Our target is a Fido domain-containing protein from Anaeromyxobacter: MRSRYLDIDDRTQDLAELLRDRPAIAQDFTRMYELSWIYHDSALEGVVYSGQEIEVALAGQMLAEAGSMAMFRDIRNAKAAVEVVRAEASAKKLKITLPLVKQLNAALHAGNEARANADFRKDIPLHRAYFHEIVQPAQIPAQLAAVLELCETADFKAAHPIQRASRLQHGFMHVYPYTEGSGRIARLLANLILLHEGYQPCVIHTIDRQRYYESLKLAEPALRELMMDSMENALTSAEKYCREAAAAHRKLAR

Our starting binder is a nanobody, numbered sequentially rather than by an antibody scheme: QVQLVESGGGVVQAGGSLRLSCAASGSTFSDYHMAWYRQAPGNVRRLVAAISSDGSTTNYEDSVRGRFTISRDNAENTVSLQMNSLKPEDTAIYYCNVDPFFLDLERALDSWGQGTQVTVSS

Structure prediction before any mutation:
Amino acid sequence: MRSRYLDIDDRTQDLAELLRDRPAIAQDFTRMYELSWIYHDSALEGVVYSGQEIEVALAGQMLAEAGSMAMFRDIRNAKAAVEVVRAEASAKKLKITLPLVKQLNAALHAGNEARANADFRKDIPLHRAYFHEIVQPAQIPAQLAAVLELCETADFKAAHPIQRASRLQHGFMHVYPYTEGSGRIARLLANLILLHEGYQPCVIHTIDRQRYYESLKLAEPALRELMMDSMENALTSAEKYCREAAAAHRKLAR
Amino acid sequence: QVQLVESGGGVVQAGGSLRLSCAASGSTFSDYHMAWYRQAPGNVRRLVAAISSDGSTTNYEDSVRGRFTISRDNAENTVSLQMNSLKPEDTAIYYCNVDPFFLDLERALDSWGQGTQVTVSS
Repeated sequence: MRSRYLDIDDRTQDLAELLRDRPAIAQDFTRMYELSWIYHDSALEGVVYSGQEIEVALAGQMLAEAGSMAMFRDIRNAKAAVEVVRAEASAKKLKITLPLVKQLNAALHAGNEARANADFRKDIPLHRAYFHEIVQPAQIPAQLAAVLELCETADFKAAHPIQRASRLQHGFMHVYPYTEGSGRIARLLANLILLHEGYQPCVIHTIDRQRYYESLKLAEPALRELMMDSMENALTSAEKYCREAAAAHRKLAR
Repeated sequence: QVQLVESGGGVVQAGGSLRLSCAASGSTFSDYHMAWYRQAPGNVRRLVAAISSDGSTTNYEDSVRGRFTISRDNAENTVSLQMNSLKPEDTAIYYCNVDPFFLDLERALDSWGQGTQVTVSS
């Protein structure tokens, strides 16, 4: 596994240098990556938006139809949660705290006061897509605290960032503190670690939705392998995108 | 860009079967993951099933797992959805589209077809 970490790290560094040297490409790349992040994260929850729907919602425009209101709110809330993650990732020292978890929940459910201010779940939701075990409601406060405290331990901080992100996501999904949105928060927290350490976000693709939920029934390394596969695939696409954009830019400049 | 035409919908009794087909125009069809989606009236569009570009990996929504089968034929530029044991809650307009690779999102997402209506009577 060491060679996969080194390969991802080397490719991540090479991509970062390319983007730093090409600001116009970097701007388009960052926008496109974020659209993909919002799209696939929603699709993991079973909801699929078009690119036009996402772009219109993020531009602040409103489609006229009544059914569009919930969609626009969901997309804008996802963007707001991503912005919370980006702001926290820019901090010199990373802190993953209960207030941050509550802040992410509130952002994801803005406009739905009951969910934005929700207490932790009081029952075991039925999860037909995946059978992973989650803690009993009475254990949520203690178990969530334990997952967050793990992030402060020396052993956790010494692990590779991908392993840290995977352990946090896997542990958070085992706790599953909210009836709605726990999966989105888990993935946002994992990407907080990755962004803080200079990686692009891990975007688990919709084709891997079944594998994702099956991995939650297993020990953490299964999720970690999926995350590495997802990050490698994203790097391959990013490298191609940037090469093609650079070639197109040179032709126009001539 | 890619043009997508869905067919095979219709009215069927609960417990029945339908096979949907999606024809794609374009020589690069085999480069894309493909998916079936559905939209019931007043609801958002939801993923039903997805298949990788080479056909080796599939993914299904929970409510259709074991009842629906997605498949593709890259030589014919088609993707199909075999729907068995149909239920009234499967009633929707079904669409096929690219399940976009990372960073291909803008090139793919505006290629929605007209869809094909599936109505399951109880």

The site combines target helices carrying Leu35, Tyr39 and Tyr241 with loops around Val48 and Ile207. The binder's framework pairs backbone to backbone with the Val48 loop, CDR1 and CDR2 meet Ile207, and CDR3 lies across the helices. All structures and outcomes here are model predictions, so experiments might tell a different story.

We begin with p.Ser53Lys/p.Asp110Gly. Binder Ser53, in CDR2, has no lasting contact, and Asp110, in CDR3, grazes target Gln52. The predicted verdict is a loss. Lys53 finds no partner and Gly110 still only grazes Gln52, so the contacts don't explain it. The starting design remains the running best.

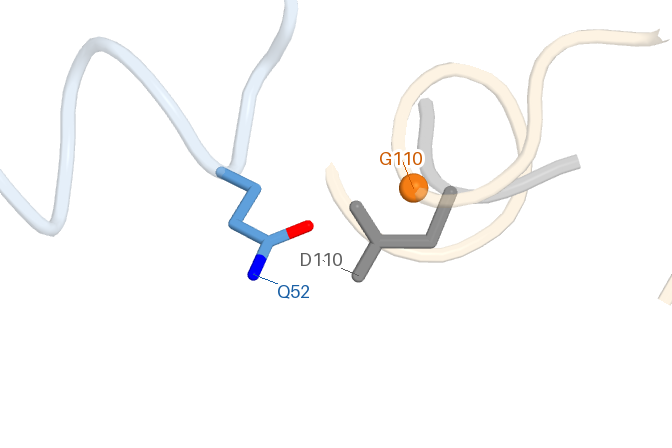
Here is p.Asp110Gly near target Gln52, with the old side chain gray, the new one orange and the target blue. Each close-up shows one of several predicted models, with close polar atoms joined by dashes; some don't hold up in repeat predictions, and the text doesn't count them.

Next is p.Phe102Trp, in CDR3, where the phenylalanine rests against target Tyr33, Ser36, Val203, Ala234 and Ser237. With this mutation in place, predicted binding falls. The tryptophan cannot be placed reliably, so excess bulk is only a guess at the cause. We keep phenylalanine.

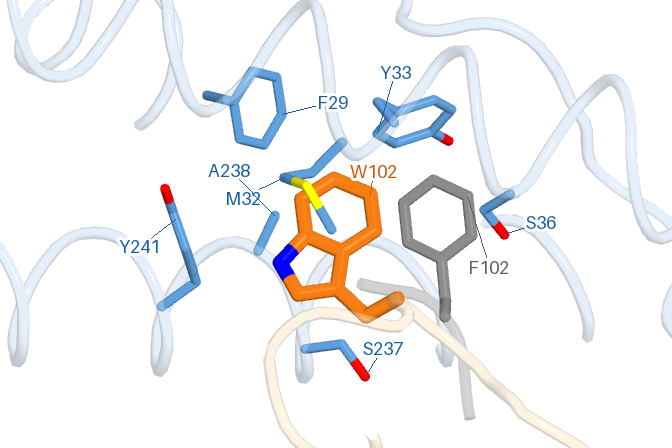
We see p.Phe102Trp among target Tyr33, Ser36 and Ser237.

Now take p.Leu105Arg, replacing a CDR3 leucine that touches target Leu35 and Tyr39. Checked in silico, it looks like an upgrade, and becomes the running best. Arg105 only brushes target Glu244, but binder Phe101 gains contact with target Ser36 and His205, while binder Glu106 loses both a salt bridge to target Arg31 and an awkward closeness to Glu55. The benefit may come from the loop resettling.

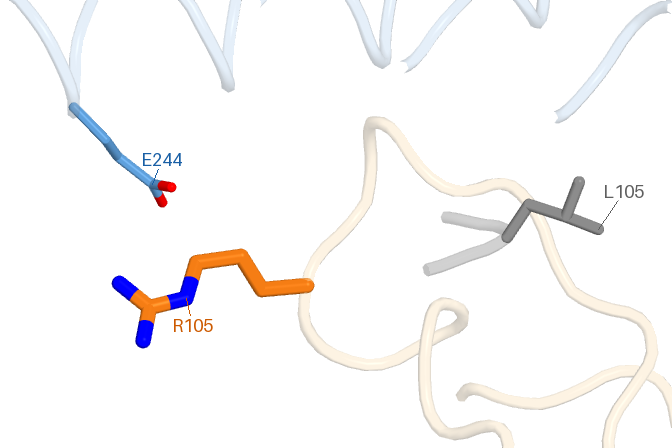
This is p.Leu105Arg near target Glu244, with the old binder overlaid on the new pose.

The candidate p.Asp99Gln changes a CDR3 aspartate in light contact with target His40, His205, Thr206 and Ile207. The prediction marks it as affinity-reducing, and we drop it. Gln99 meets Thr206 and hydrogen-bonds to the Ile207 backbone, but losses elsewhere, including the bond from binder Tyr60 to target Gln210, may outweigh that.

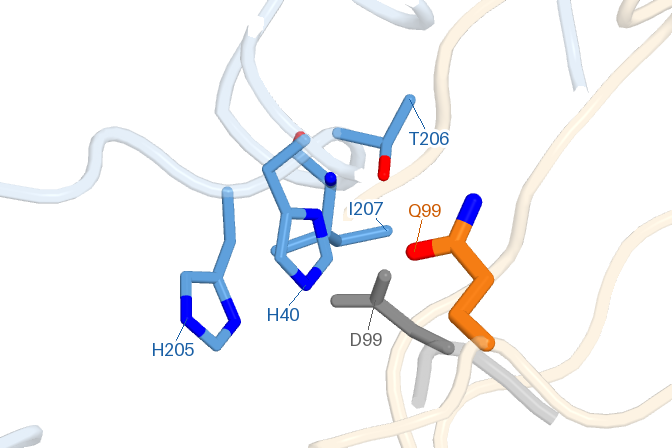
Target His40, His205, Thr206 and Ile207 surround p.Asp99Gln.

Then comes p.His33Asn/p.Phe102Ile. Binder His33, in CDR1, touches target Ile207, and Phe102 now lies against target Met32, Leu35, Ser36, Tyr39 and Gly51. This pair puts computed binding up against the running best, and both mutations carry forward. Asn33 keeps the Ile207 contact, while Ile102 sits among target Tyr33, Ser36, Val203, His205 and Ala234. A compact hydrophobic side chain may suit that pocket, though we cannot credit either mutation alone.

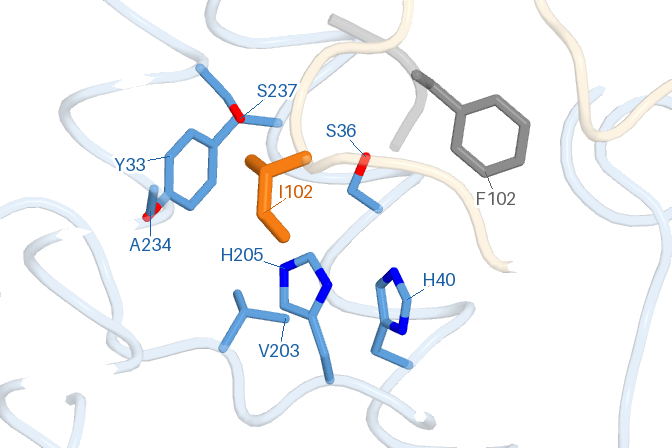
We see p.Phe102Ile by target Tyr33, Val203 and Ala234, with the old binder overlaid on the new pose.

In p.Asp99Leu/p.Ile102His, we replace that pocket isoleucine and an aspartate now hydrogen-bonded to target Thr206 and the Ile207 backbone. For this candidate, modelled association is disfavored relative to the running best, so neither stays. Leu99 lies against target His205, Thr206 and Ile207, and His102 occupies much the same pocket. Lost hydrogen bonds or a buried polar ring could be responsible.

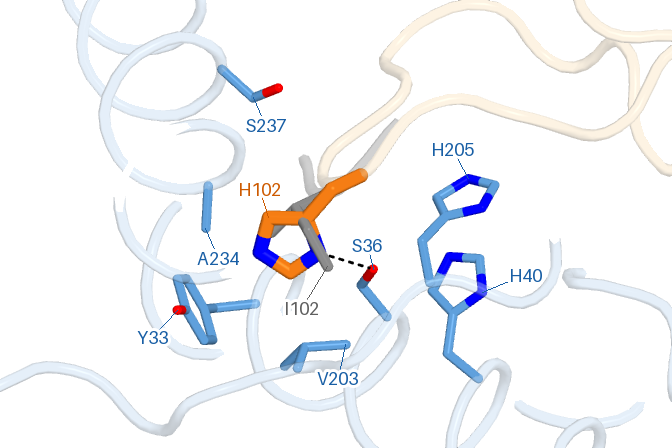
Here p.Ile102His appears with target Tyr33, Ser36, Val203 and Ala234.

Consider p.Pro100Ala/p.Arg105Phe. Binder Pro100 rests on target Tyr39 and bonds through its backbone to His40, while Arg105 now leans on target Tyr241. The computed verdict is a large loss, and we discard the pair. Ala100 merely skims target His40 and His205, and Phe105 moves to target Leu35, Ser36 and Tyr39. Losing proline's rigidity, redirecting position 105, or both may disturb CDR3.

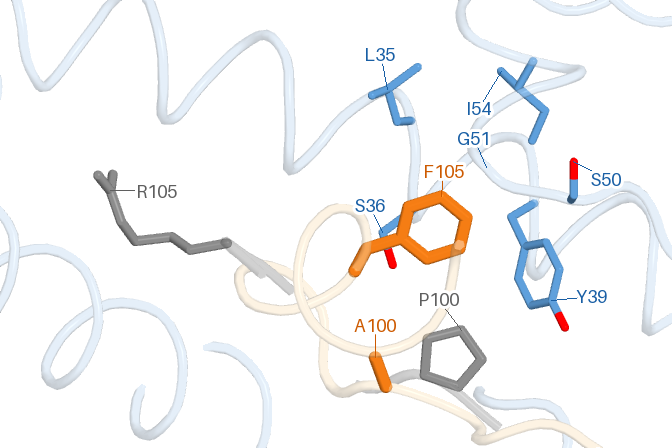
This is p.Pro100Ala/p.Arg105Phe with target Leu35, Ser36 and Tyr39, the old binder overlaid on the new pose.

With p.Ile102Glu we return to the isoleucine beside target Val203 and Ala234. Once glutamate is in place, predicted binding falls sharply. Glu102 leaves the pocket and hardly reaches target Met32, probably because burying a charge among nonpolar side chains is costly. Isoleucine stays.

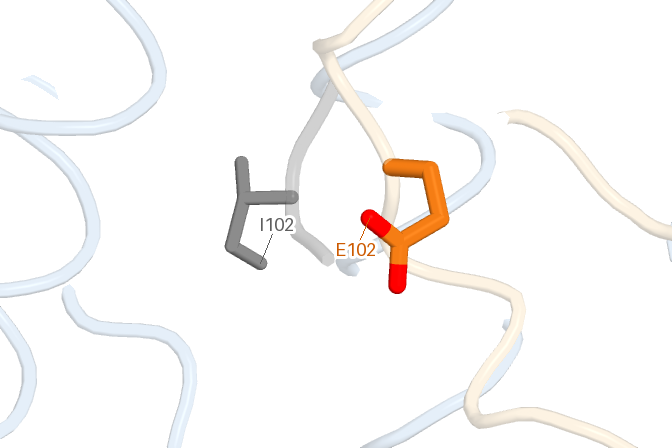
We see p.Ile102Glu with the old binder overlaid on the new pose and no target residue near enough to draw.

Over in CDR2, p.Asn59Asp changes an asparagine that hydrogen-bonds to the backbones of target Thr206 and Gln210. In silico, this looks like a downgrade, and we set it aside. Asp59 holds Gln210 but loses the Thr206 bond, plausibly because aspartate cannot donate a hydrogen bond as the amide can.

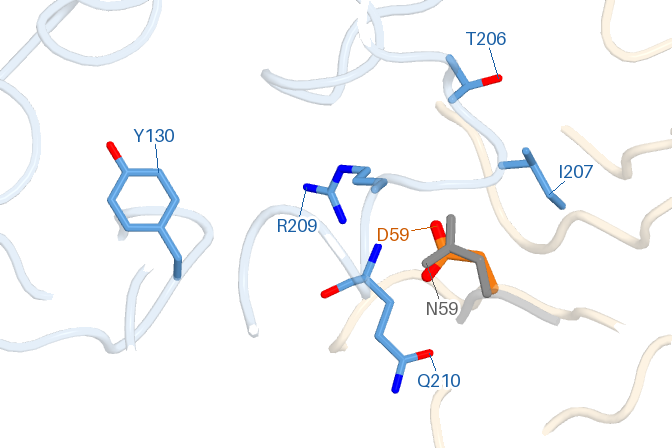
Target Thr206, Ile207 and Gln210 flank p.Asn59Asp.

The candidate p.Asn59Gln/p.Arg105Leu changes the same asparagine, along with the arginine on target Tyr241. The prediction labels it affinity-reducing, so neither carries forward. Gln59 touches target Gln210 without either backbone bond, and Leu105 turns toward target Met32, Leu35 and Ser36. The longer amide may fit poorly, but its effect is entangled with the arginine's removal.

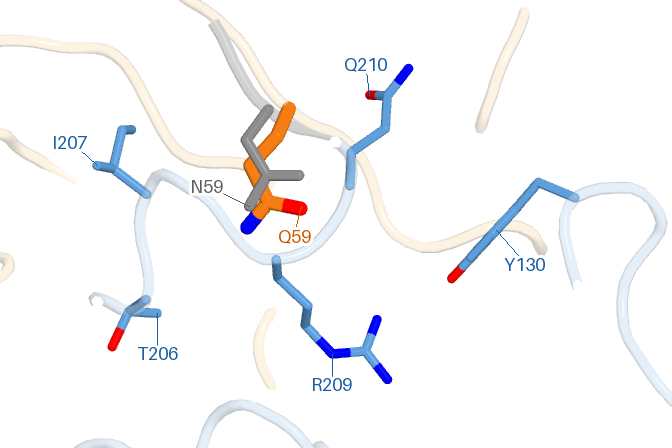
Here is p.Asn59Gln beside target Thr206 and Gln210.

In CDR1 we try p.Asn33Leu, where the asparagine touches target Ile207. Leucine sends computed binding far down against the running best, so asparagine stays. Leu33 contacts both target His205 and Ile207, but binder Asp99 loses its bond to Ile207, and binder Leu109 loses target Tyr39 and Gly51. Perhaps leucine displaces CDR3, although its own contacts don't explain so large a drop.

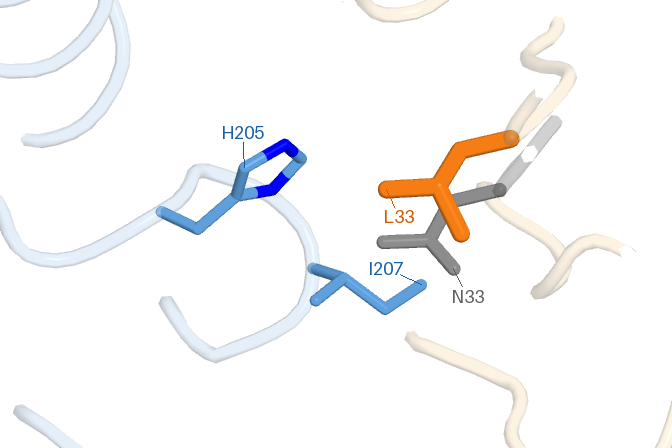
This view shows p.Asn33Leu with target His205 and Ile207.

Next, p.Asp110Glu lengthens an aspartate that now bonds to the backbone of target Gln52, near the like-charged Glu55. For this binder, predicted association is less favorable than for the running best, which stands. Glu110 holds no stable contact, suggesting that the shorter side chain fits this spot better.

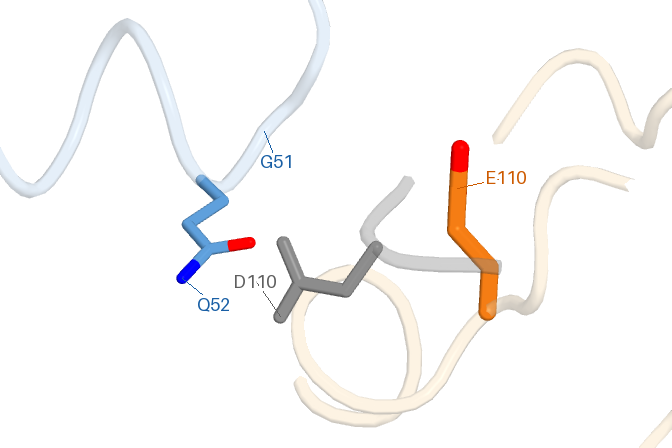
We see p.Asp110Glu next to target Gly51 and Gln52.

Now p.Arg107Phe replaces a CDR3 arginine that forms a salt bridge with target Glu55. The predicted verdict is a gain, and we keep it. Phe107 settles against target Leu35, Tyr39, Gly51 and Ile54, as binder Leu109 gives up Tyr39 and Gly51. Binder Arg105 also gains a salt bridge to target Glu244 and a bond to the Tyr241 backbone. Together with the covered hydrophobic patch, these likely repay the lost charge pair.

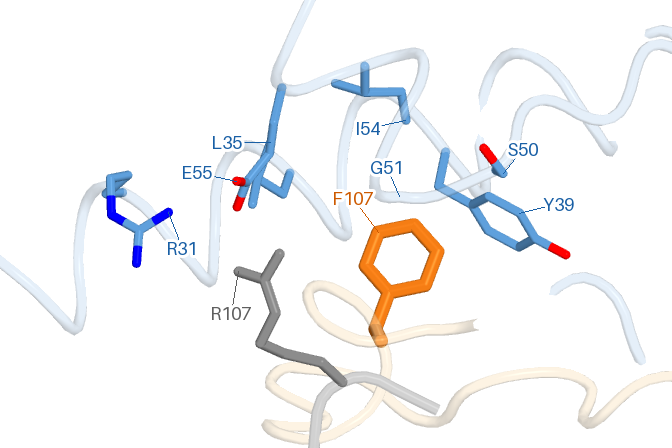
Target Leu35, Tyr39, Ile54 and Glu55 surround p.Arg107Phe.

Take p.Asp99Ile/p.Ala108Leu, both in CDR3. Asp99 now simply rests on target Thr206, and Ala108 grazes target Glu55. With both mutations in place, modelled binding rises, and we keep them. Ile99 contacts target His205 and Thr206, while Leu108 reaches target Leu35, Gly51 and Glu55. Added nonpolar packing is a plausible reason, but we cannot divide the credit.

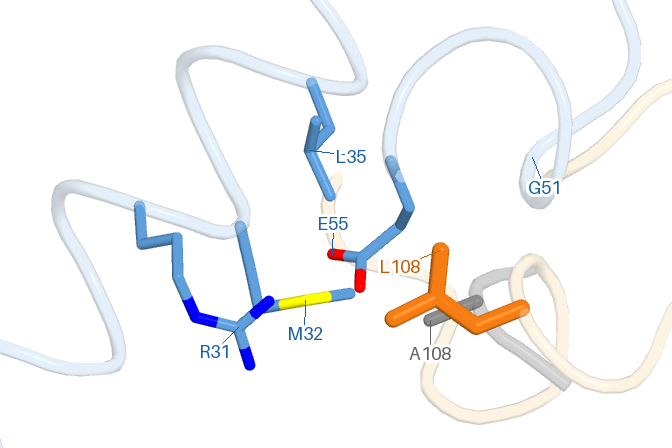
Here is p.Ala108Leu with target Leu35, Gly51 and Glu55.

The overall best carries p.His33Asn/p.Asp99Ile/p.Phe102Ile/p.Leu105Arg/p.Arg107Phe/p.Ala108Leu. Its interface is confidently modelled, and it is predicted to bind far better than the start: QVQLVESGGGVVQAGGSLRLSCAASGSTFSDYNMAWYRQAPGNVRRLVAAISSDGSTTNYEDSVRGRFTISRDNAENTVSLQMNSLKPEDTAIYYCNVIPFILDREFLLDSWGQGTQVTVSS

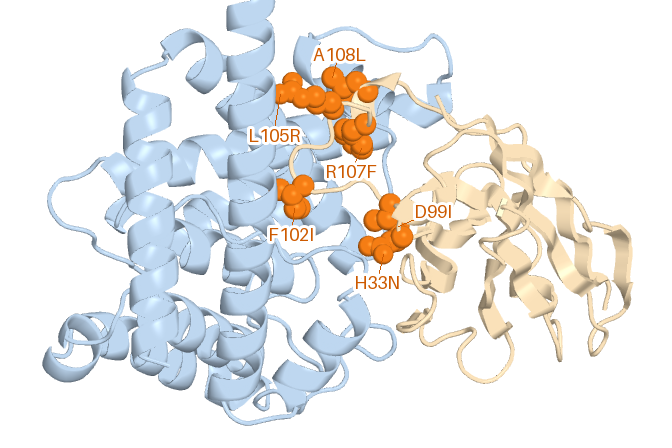
The whole complex shows the target in pale blue, the binder in pale orange and the changed side chains as orange spheres.

So what does this target want? The predictions favor a largely hydrophobic CDR3: a compact nonpolar residue at 102 beside target Val203 and Ala234, Leu103 against target Phe29 and Met32, and an aromatic ring at 107 on target Tyr39 and Ile54. Aliphatic residues at 99 and 108 are supported only as a pair. Position 105 favors arginine, within reach of target Tyr241 and Glu244.

Around that core, the predictions favor keeping binder Asn33, Asn59, Pro100 and Asp110. Framework Arg45 and Leu47, never mutated here, supply backbone bonds to target Val48 and Gly46. The changes to avoid are tryptophan or glutamate at 102, leucine at 33, aspartate at 59, glutamine at 99 and glutamate at 110.